User: The target's only tryptophan sits on a strand at the binding site. The protein is a Mrr-like N-terminal domain-containing restriction system protein from Verrucomicrobiota, possibly just one domain of it.

Target: MTTLHIDSLVALGAAGDFGLPLDTLLADLRRGRHRSLAQPQCEKALRDLADRSLAAPYESELGVARWRITARGRSALAEEGVG

Starting antibody Fv: VH: DVQLQESGPSLVKPSQTLSLTCSVTGDLVDLGLWSWIRKFPGNRLEYMGFVDDNGKIYYNPSLKSRISITRDTSKNQYYLDLNSVTTEDTATYYCANFLRGYWGQGTLVTVSA VL: DIVLTQSPATLSVTPGNSVSLSCRASQSVQFLLHWYQQKSHESPRLLIKYATTLASGIPSRFSGSGSGTDFTLSINSVETEDFGMYFCQQLYGANLTFGGGTKLEIK

Structure prediction before any mutation:
Amino acid sequence: MTTLHIDSLVALGAAGDFGLPLDTLLADLRRGRHRSLAQPQCEKALRDLADRSLAAPYESELGVARWRITARGRSALAEEGVG
Amino acid sequence: DVQLQESGPSLVKPSQTLSLTCSVTGDLVDLGLWSWIRKFPGNRLEYMGFVDDNGKIYYNPSLKSRISITRDTSKNQYYLDLNSVTTEDTATYYCANFLRGYWGQGTLVTVSA
Amino acid sequence: DIVLTQSPATLSVTPGNSVSLSCRASQSVQFLLHWYQQKSHESPRLLIKYATTLASGIPSRFSGSGSGTDFTLSINSVETEDFGMYFCQQLYGANLTFGGGTKLEIK
Repeated sequence: MTTLHIDSLVALGAAGDFGLPLDTLLADLRRGRHRSLAQPQCEKALRDLADRSLAAPYESELGVARWRITARGRSALAEEGVG
Repeated sequence: DVQLQESGPSLVKPSQTLSLTCSVTGDLVDLGLWSWIRKFPGNRLEYMGFVDDNGKIYYNPSLKSRISITRDTSKNQYYLDLNSVTTEDTATYYCANFLRGYWGQGTLVTVSA
Repeated sequence: DIVLTQSPATLSVTPGNSVSLSCRASQSVQFLLHWYQQKSHESPRLLIKYATTLASGIPSRFSGSGSGTDFTLSINSVETEDFGMYFCQQLYGANLTFGGGTKLEIK
């Protein structure tokens, strides 16, 4: 996993079962060490994580997809030593 | 190599409950997201619901009053119950992995008197 | 619910020619759209993940494009094994939905 993948999973894990919409995740990553991150790069990272079953888009009561870390995503972070 | 296999009756009478089992191999039911989907005559696909890796269930609102999805992680299976069926519930029923897009072979269920 | 409208309903093509299939969503689904192929008597097969990503084992003559509300599945140089039904599916809304399908048939 790249640094962007790890940081994305960490941000999603911090949001718990509530999750984050794409624009909130992007903003969080930009406030960290990905200051010049563009939306297509963030989308690609989410596609990569979903393809590996580490993150998933989930139901939103407001009709906006929210992203959430999966059980596999939490295990992958533990293997990286991030927790 | 994830494989899904549907099992259950091929014929159900109106007003009865349709009950199906999905047996999963090559993955753990408690680690994946697992759905039920049906295809009506005329090639229309309808999402019915799914269970997530925390055991939370999400239903198609049009079915919510009569559908139940459950799982048994010790048997590595998940289940569909559809109550009060009519002939309009005649369809091929599929279990599928929500994220990975793996589908079972499908089982045709006919609702007929 | 998010309605996915596929067009055309039927597309006749001579093998070797290229085609494009359309899927339009009633509201933005961002990039959360899959494409499936279903041949007679078979289960649906995932072709394209998340609008643009070619699924494992799928020939490179298949490609996906689009985002938001307008999506396209392209098949470059159609082969005889490509005939069948094609469905789009969105994963953005609370209720996942499928398009009505496009039948690809030999001309």

Numbering is sequential along each chain. How are mutants judged?

Model: Each is compared with the incumbent, the best design so far. All structures and binding outcomes here come from computation, not from measurement.

User: What happens with heavy-chain glutamate in place of Gly32 and isoleucine in place of Leu99, plus light-chain glutamate in place of Gln30 and aspartate in place of Thr53?

Model: This mutant ranks higher and becomes the incumbent. Heavy-chain Glu32 in CDR-H1 adds a salt bridge to target Arg72 and a hydrogen bond to Ser53, while light-chain Asp53 in CDR-L2 pairs with target Arg47. Heavy-chain Ile99 trades target Ser53 and Ala56 for Pro57; light-chain Glu30 stays peripheral. Matching acids to helical arginines plausibly helps, though no substitution is isolated.

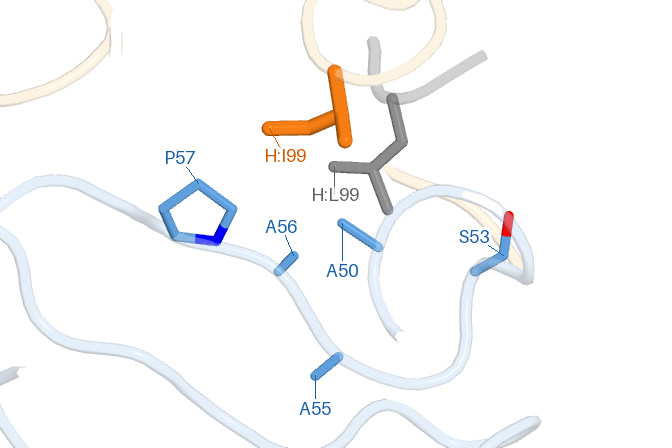
Heavy-chain isoleucine (orange) in place of Leu99 (gray), near target Ser53, Ala56 and Pro57 (blue). Here and below, any dashes link polar atoms that lie close in one sampled model; some don't hold up in repeat predictions, and the text doesn't count them.

User: And lysine in place of heavy-chain Arg100, with arginine in place of light-chain Leu96?

Model: Predicted binding is stronger, so both are carried forward. Heavy-chain Arg100 in CDR-H3 hydrogen-bonds to target Ser53 but lies near positively charged Arg72; lysine gives up the bond and avoids that repulsion. Light-chain Arg96 in CDR-L3 reaches the backbone of target Pro57, which leucine does not. Either could contribute.

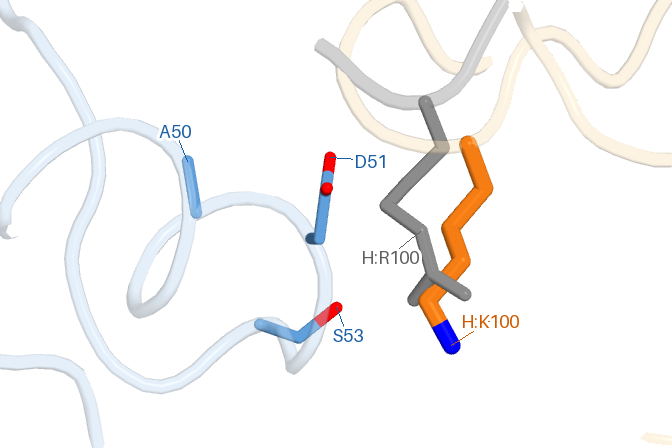
Lysine in place of heavy-chain Arg100, near target Asp51 and Ser53.

User: What about heavy-chain leucine in place of Asp27, isoleucine in place of Leu31, asparagine in place of Asp52 and serine in place of Asp53?

Model: It ranks far lower, and no reliable complex emerges. In the incumbent, heavy-chain Asp27 and Leu31 engage target Arg72, while Asp52 and Asp53 in CDR-H2 meet target Tyr58, Thr70 and Ala71. Stripping acids from this arginine-rich region is a likely cause.

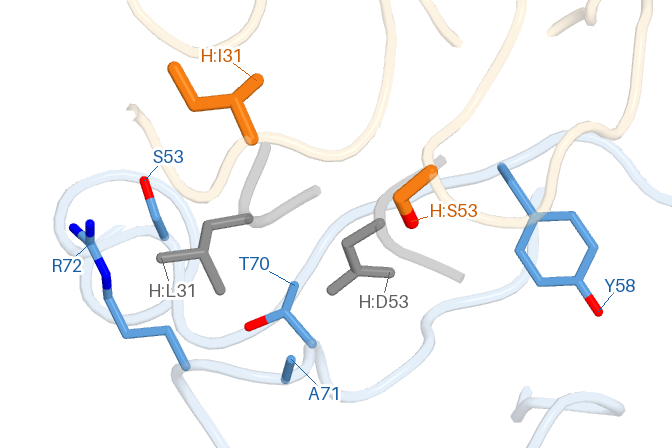
Heavy-chain serine in place of Asp53 and isoleucine in place of Leu31, near target Thr70, Ala71 and Arg72.

User: Take heavy-chain isoleucine in place of Leu33 and glycine in place of Tyr58, with light-chain alanine in place of Glu30 and asparagine in place of Leu91.

Model: The mutant underperforms badly in silico. Both original heavy-chain residues lean against target Tyr58, and the tyrosine also meets target Glu59 and Arg68. Those contacts vanish, light-chain position 30 leaves target Leu22, and the antibody shifts. Light-chain position 91 stays marginal. Uncovering the target's ring probably matters.

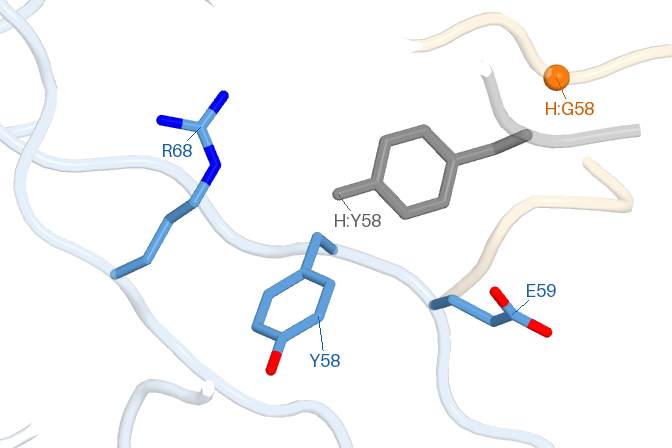
Glycine in place of heavy-chain Tyr58, near target Tyr58, Glu59 and Arg68.

User: How about light-chain arginine in place of Leu54 and aspartate in place of Gly93?

Model: That is inferior by the score. Light-chain Asp93 gains contact with target Ser60, position 54 stays off the interface, and heavy-chain Tyr58 loses target Tyr58. The contacts leave the decline largely unexplained.

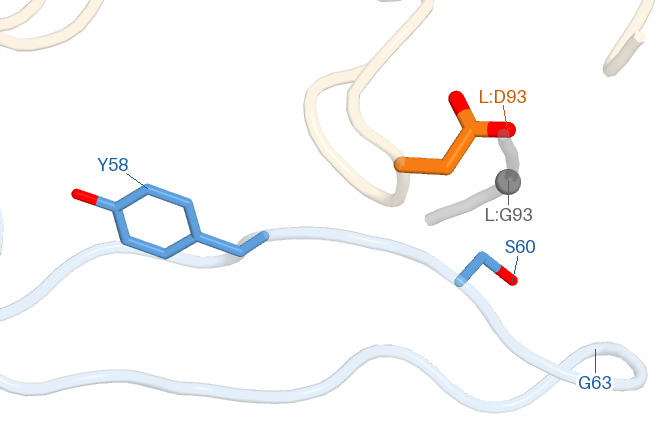
Aspartate in place of light-chain Gly93, near target Ser60 and Gly63.

User: Serine in place of heavy-chain Asp53, with isoleucine in place of light-chain Phe31?

Model: Predicted binding is weaker. Serine loses target Thr70 and the hydrogen bond to Ala71's backbone. In CDR-L1, phenylalanine spans target Leu22, Glu43, Leu46, Arg47 and Trp67, whereas isoleucine keeps only Glu43 and Arg47. Both replacements may simply lack reach.

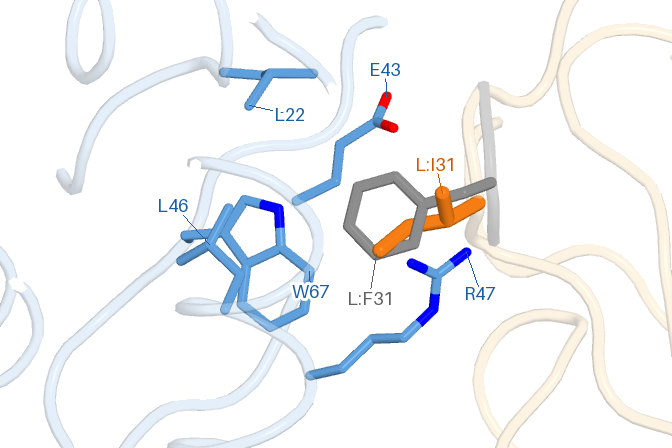
Isoleucine in place of light-chain Phe31, near target Glu43, Arg47 and Trp67.

User: And light-chain glycine in place of Leu91, with aspartate in place of Gly93?

Model: This pair outperforms the incumbent in silico and replaces it. Light-chain Asp93 hydrogen-bonds to target Ser60, and heavy-chain Asp53 gains a hydrogen bond to target Tyr58. Light-chain Leu91 only grazes the target, so removing it may let CDR-L3 settle. The same aspartate appears in a lower-ranked mutant, so its company evidently matters.

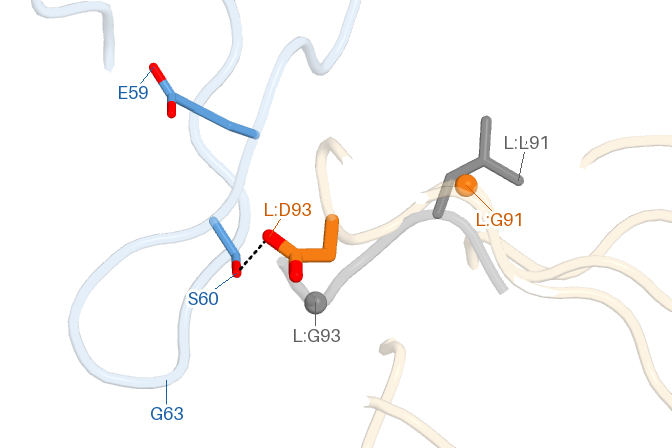
Light-chain aspartate in place of Gly93 and glycine in place of Leu91, with target Glu59, Ser60 and Gly63.

User: What of heavy-chain alanine in place of Ile99 and leucine in place of Lys100?

Model: They rank much lower. In the incumbent, heavy-chain Ile99 nestles against target Ala50, Ser53 and Ala56, and Lys100 skims target Asp51. Neither replacement holds a contact. Alanine is probably too small, and leucine removes a charge that may complement Asp51.

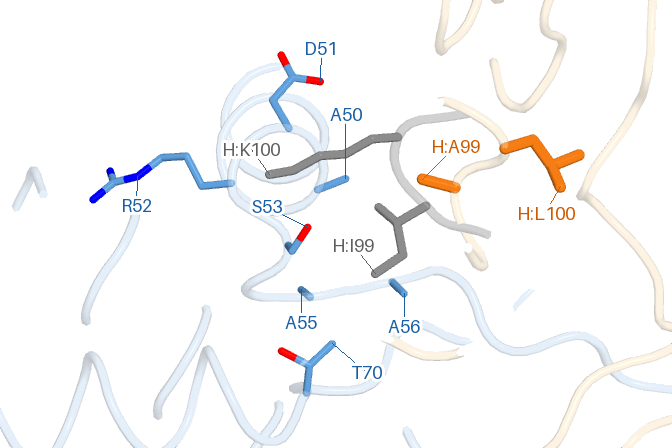
Heavy-chain alanine in place of Ile99 and leucine in place of Lys100, near target Ala50, Asp51 and Ala56.

User: Aspartate in place of heavy-chain Glu32, with arginine in place of light-chain Leu32?

Model: Predicted binding is far weaker, and the placement is uncertain. The shorter acid may not bridge target Ser53 and Arg72 as glutamate does. Arginine also puts charge where leucine covers the nonpolar rings of target Pro57 and Trp67.

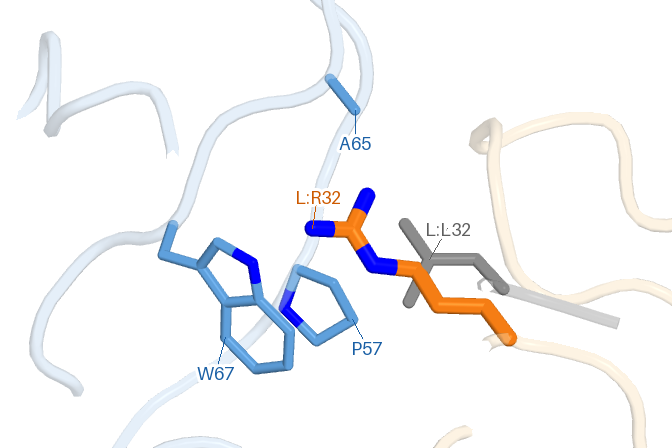
Arginine in place of light-chain Leu32, near target Pro57 and Trp67.

User: Consider phenylalanine in place of heavy-chain Leu33 and leucine in place of light-chain Ala94.

Model: The mutant ranks lower. Phenylalanine extends beyond target Tyr58 to Ala56, Arg68 and Thr70, and leucine adds target Tyr58 to Glu59. Yet hydrogen bonds from heavy-chain Tyr58 to target Arg68 and light-chain Asp93 to target Ser60 disappear. Extra bulk may displace polar neighbours.

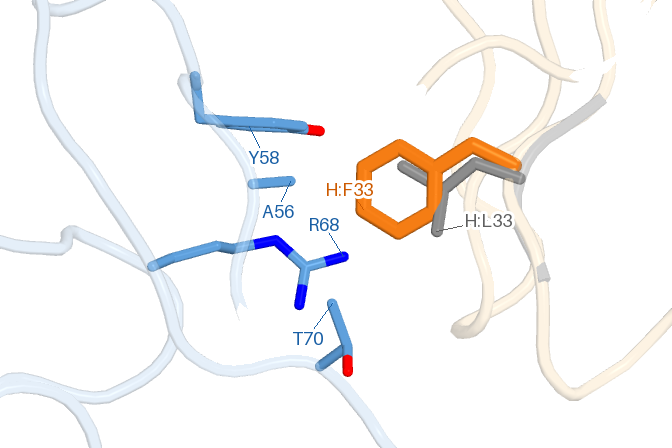
Phenylalanine in place of heavy-chain Leu33, near target Ala56, Tyr58 and Arg68.

User: What about heavy-chain isoleucine in place of Leu31 and leucine in place of Ile99?

Model: That is far inferior by the score. Position 31 loses its light touch on target Ala71 and Arg72, position 99 leaves the patch around target Ala56, and heavy-chain Asp27 loses its salt bridge to Arg72. Side-chain shape seems to matter, since these replacements are merely isomers.

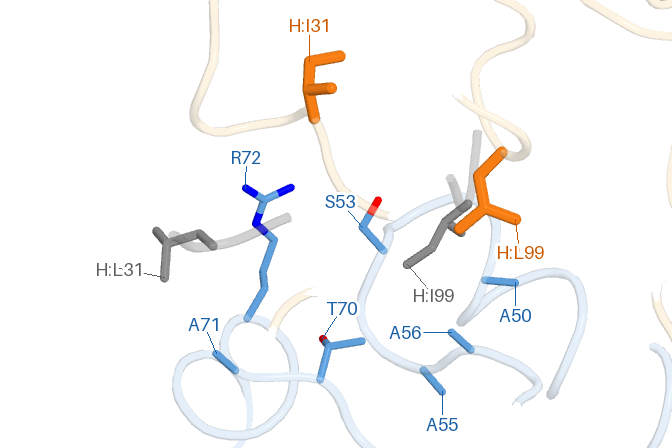
Heavy-chain leucine in place of Ile99 and isoleucine in place of Leu31, near target Ala56 and Arg72.

User: And heavy-chain valine in place of Leu31, again with leucine in place of Ile99?

Model: It too ranks far lower. Both positions disengage, and the same salt bridge breaks. The shared leucine is a suspect, although it does contact the target in the starting design; branching next to the backbone at position 31 could equally be responsible.

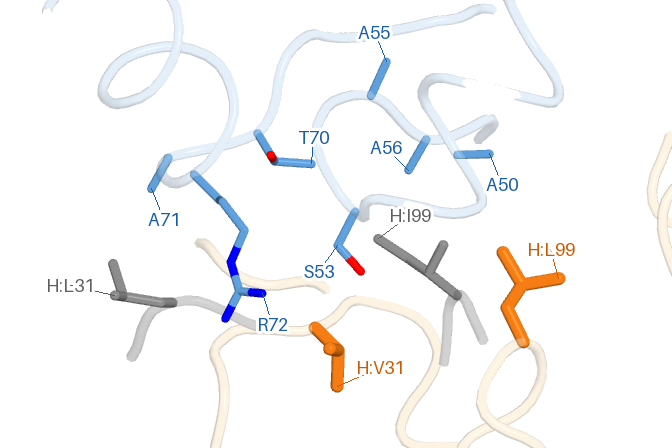
Heavy-chain leucine in place of Ile99 and valine in place of Leu31, near target Ala56 and Arg72.

User: Tyrosine in place of heavy-chain Glu32, with phenylalanine in place of light-chain Arg96?

Model: This underperforms by a wide margin in silico, without a dependable binding arrangement. Tyrosine cannot supply glutamate's salt bridge to target Arg72, and phenylalanine's ring cannot hydrogen-bond to the target Pro57 backbone. Either loss might explain it.

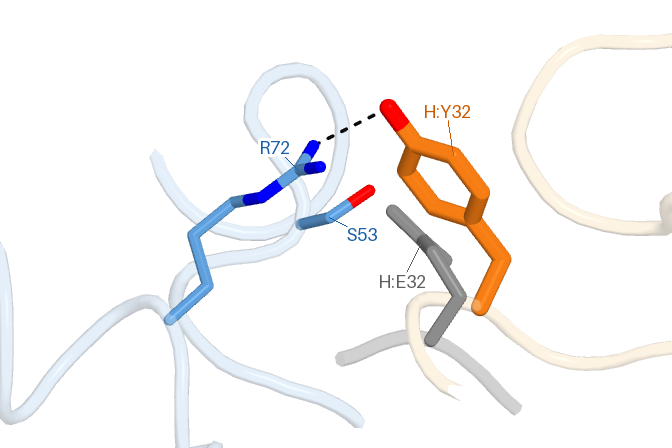
Tyrosine in place of heavy-chain Glu32, near target Ser53 and Arg72.

User: How do light-chain valine in place of Phe31 and phenylalanine in place of Tyr50 fare?

Model: Predicted binding is much weaker. Valine loses target Glu43, Arg47 and Trp67. Light-chain Phe50 retains target Arg47 and Ala50 and adds Trp67, so the missing ring at position 31 looks the likelier cause.

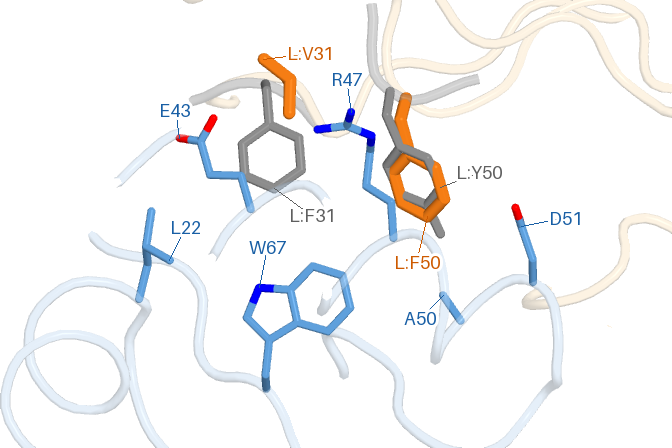
Light-chain phenylalanine in place of Tyr50 and valine in place of Phe31, near target Arg47 and Trp67.

User: Take arginine in place of heavy-chain Lys100, with light-chain glycine in place of Ala51, serine in place of Asp93 and proline in place of Arg96.

Model: They rank well below the incumbent. Heavy-chain Arg100 regains target Ser53 but again approaches Arg72. The light chain loses hydrogen bonds to target Ser60 and Pro57, while its position 51 remains out of contact. Repulsion and lost bonds probably combine.

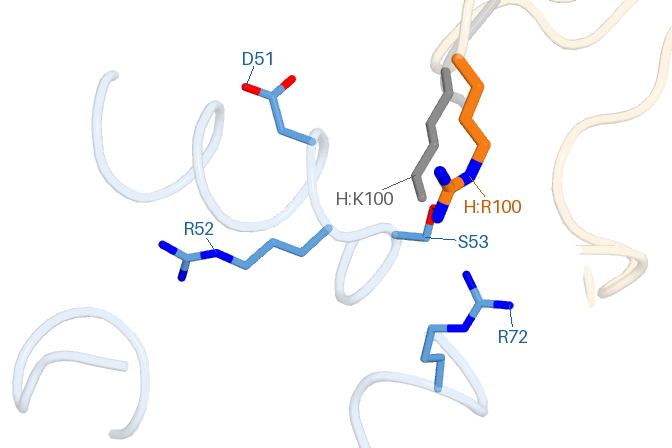
Arginine in place of heavy-chain Lys100, near target Ser53 and Arg72.

User: Leucine in place of heavy-chain Lys100, with asparagine in place of light-chain Asp53?

Model: The result is greatly inferior by the score, and its docking is uncertain. Neutral asparagine cannot keep the salt bridge to target Arg47. Leucine again removes the positive charge near target Asp51, so blame cannot be assigned.

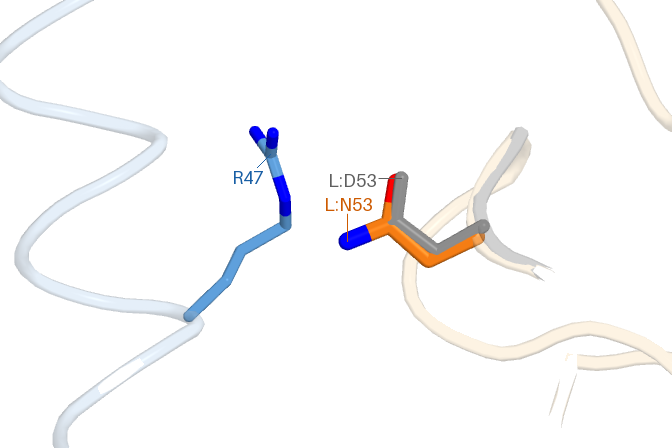
Asparagine in place of light-chain Asp53, overlaid on the incumbent's pose beside target Arg47.

User: What about light-chain tryptophan in place of Phe31 and asparagine in place of Asp93?

Model: Predicted binding is considerably weaker. Tryptophan keeps target Glu43 and Trp67 but loses Arg47, suggesting that a larger ring fits less well. Asparagine drops the bond to target Ser60, and light-chain Glu30 and Arg96 lose theirs to the target backbone.

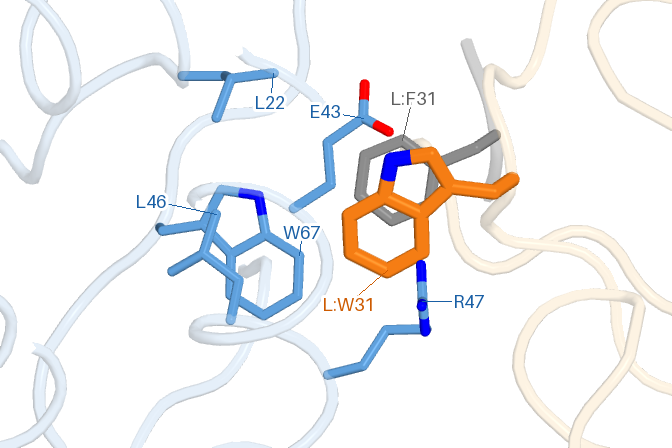
Tryptophan in place of light-chain Phe31, near target Glu43, Arg47 and Trp67.

User: And light-chain tyrosine in place of Asp93, with valine in place of Ala94?

Model: This ranks far lower. Tyrosine trades target Ser60 for Glu59 and a hydrogen bond to Gly63's backbone, and valine adds target Tyr58. Light-chain Tyr92 also loses target Ser60, so the bulkier pair may distort CDR-L3.

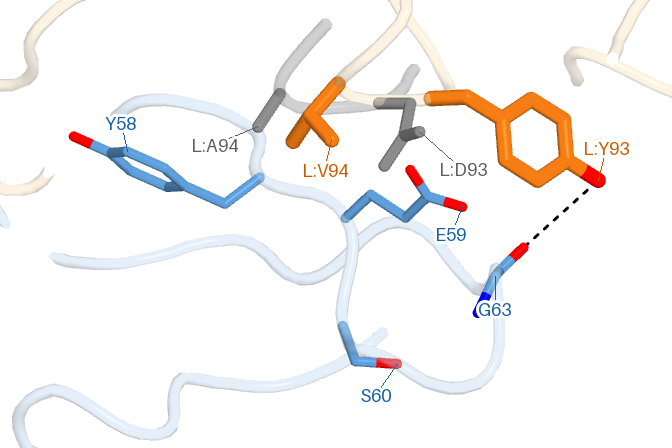
Light-chain tyrosine in place of Asp93 and valine in place of Ala94, near target Glu59, Ser60 and Gly63.

User: Which design is best overall?

Model: The seventh mutant, which ranks far higher than the start and has a confidently predicted interface. It carries heavy-chain Glu32, Ile99 and Lys100, and light-chain Glu30, Asp53, Gly91, Asp93 and Arg96.

Its sequence: VH: DVQLQESGPSLVKPSQTLSLTCSVTGDLVDLELWSWIRKFPGNRLEYMGFVDDNGKIYYNPSLKSRISITRDTSKNQYYLDLNSVTTEDTATYYCANFIKGYWGQGTLVTVSA VL: DIVLTQSPATLSVTPGNSVSLSCRASQSVEFLLHWYQQKSHESPRLLIKYATDLASGIPSRFSGSGSGTDFTLSINSVETEDFGMYFCQQGYDANRTFGGGTKLEIK

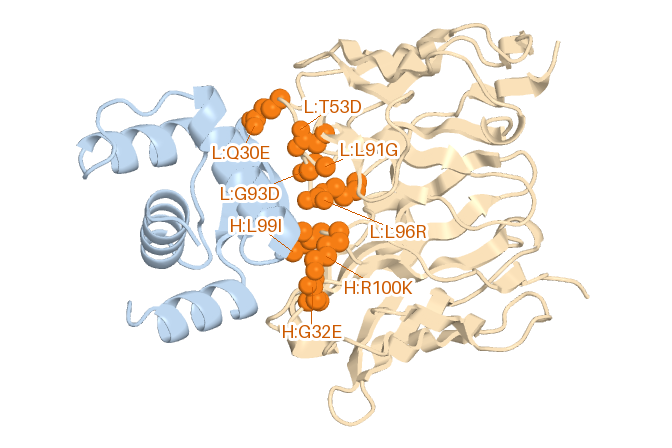
The final complex, with the target pale blue, the antibody pale orange and changed side chains as orange spheres.

User: What does this target want from a binder?

Model: The predictions favor acids facing its arginines: heavy-chain Asp27 and Glu32 at Arg72, heavy-chain Asp52 at Arg68, and light-chain Asp53 at Arg47. They favor closely fitted packing: light-chain Phe31 and Leu32 at target Trp67, heavy-chain Leu33 at target Tyr58, and heavy-chain Ile99 at target Ala56. Hydrogen bonds complete the interface, from heavy-chain Asp53 and Tyr58 to target Ala71 and Arg68, and from light-chain Asp93 and Arg96 to target Ser60 and Pro57.

With the caveat that substitutions always come in groups, the predictions disfavor neutralizing those acids, replacing heavy-chain Lys100 with arginine or leucine, resizing light-chain Phe31, and adding bulk at light-chain positions 93 and 94.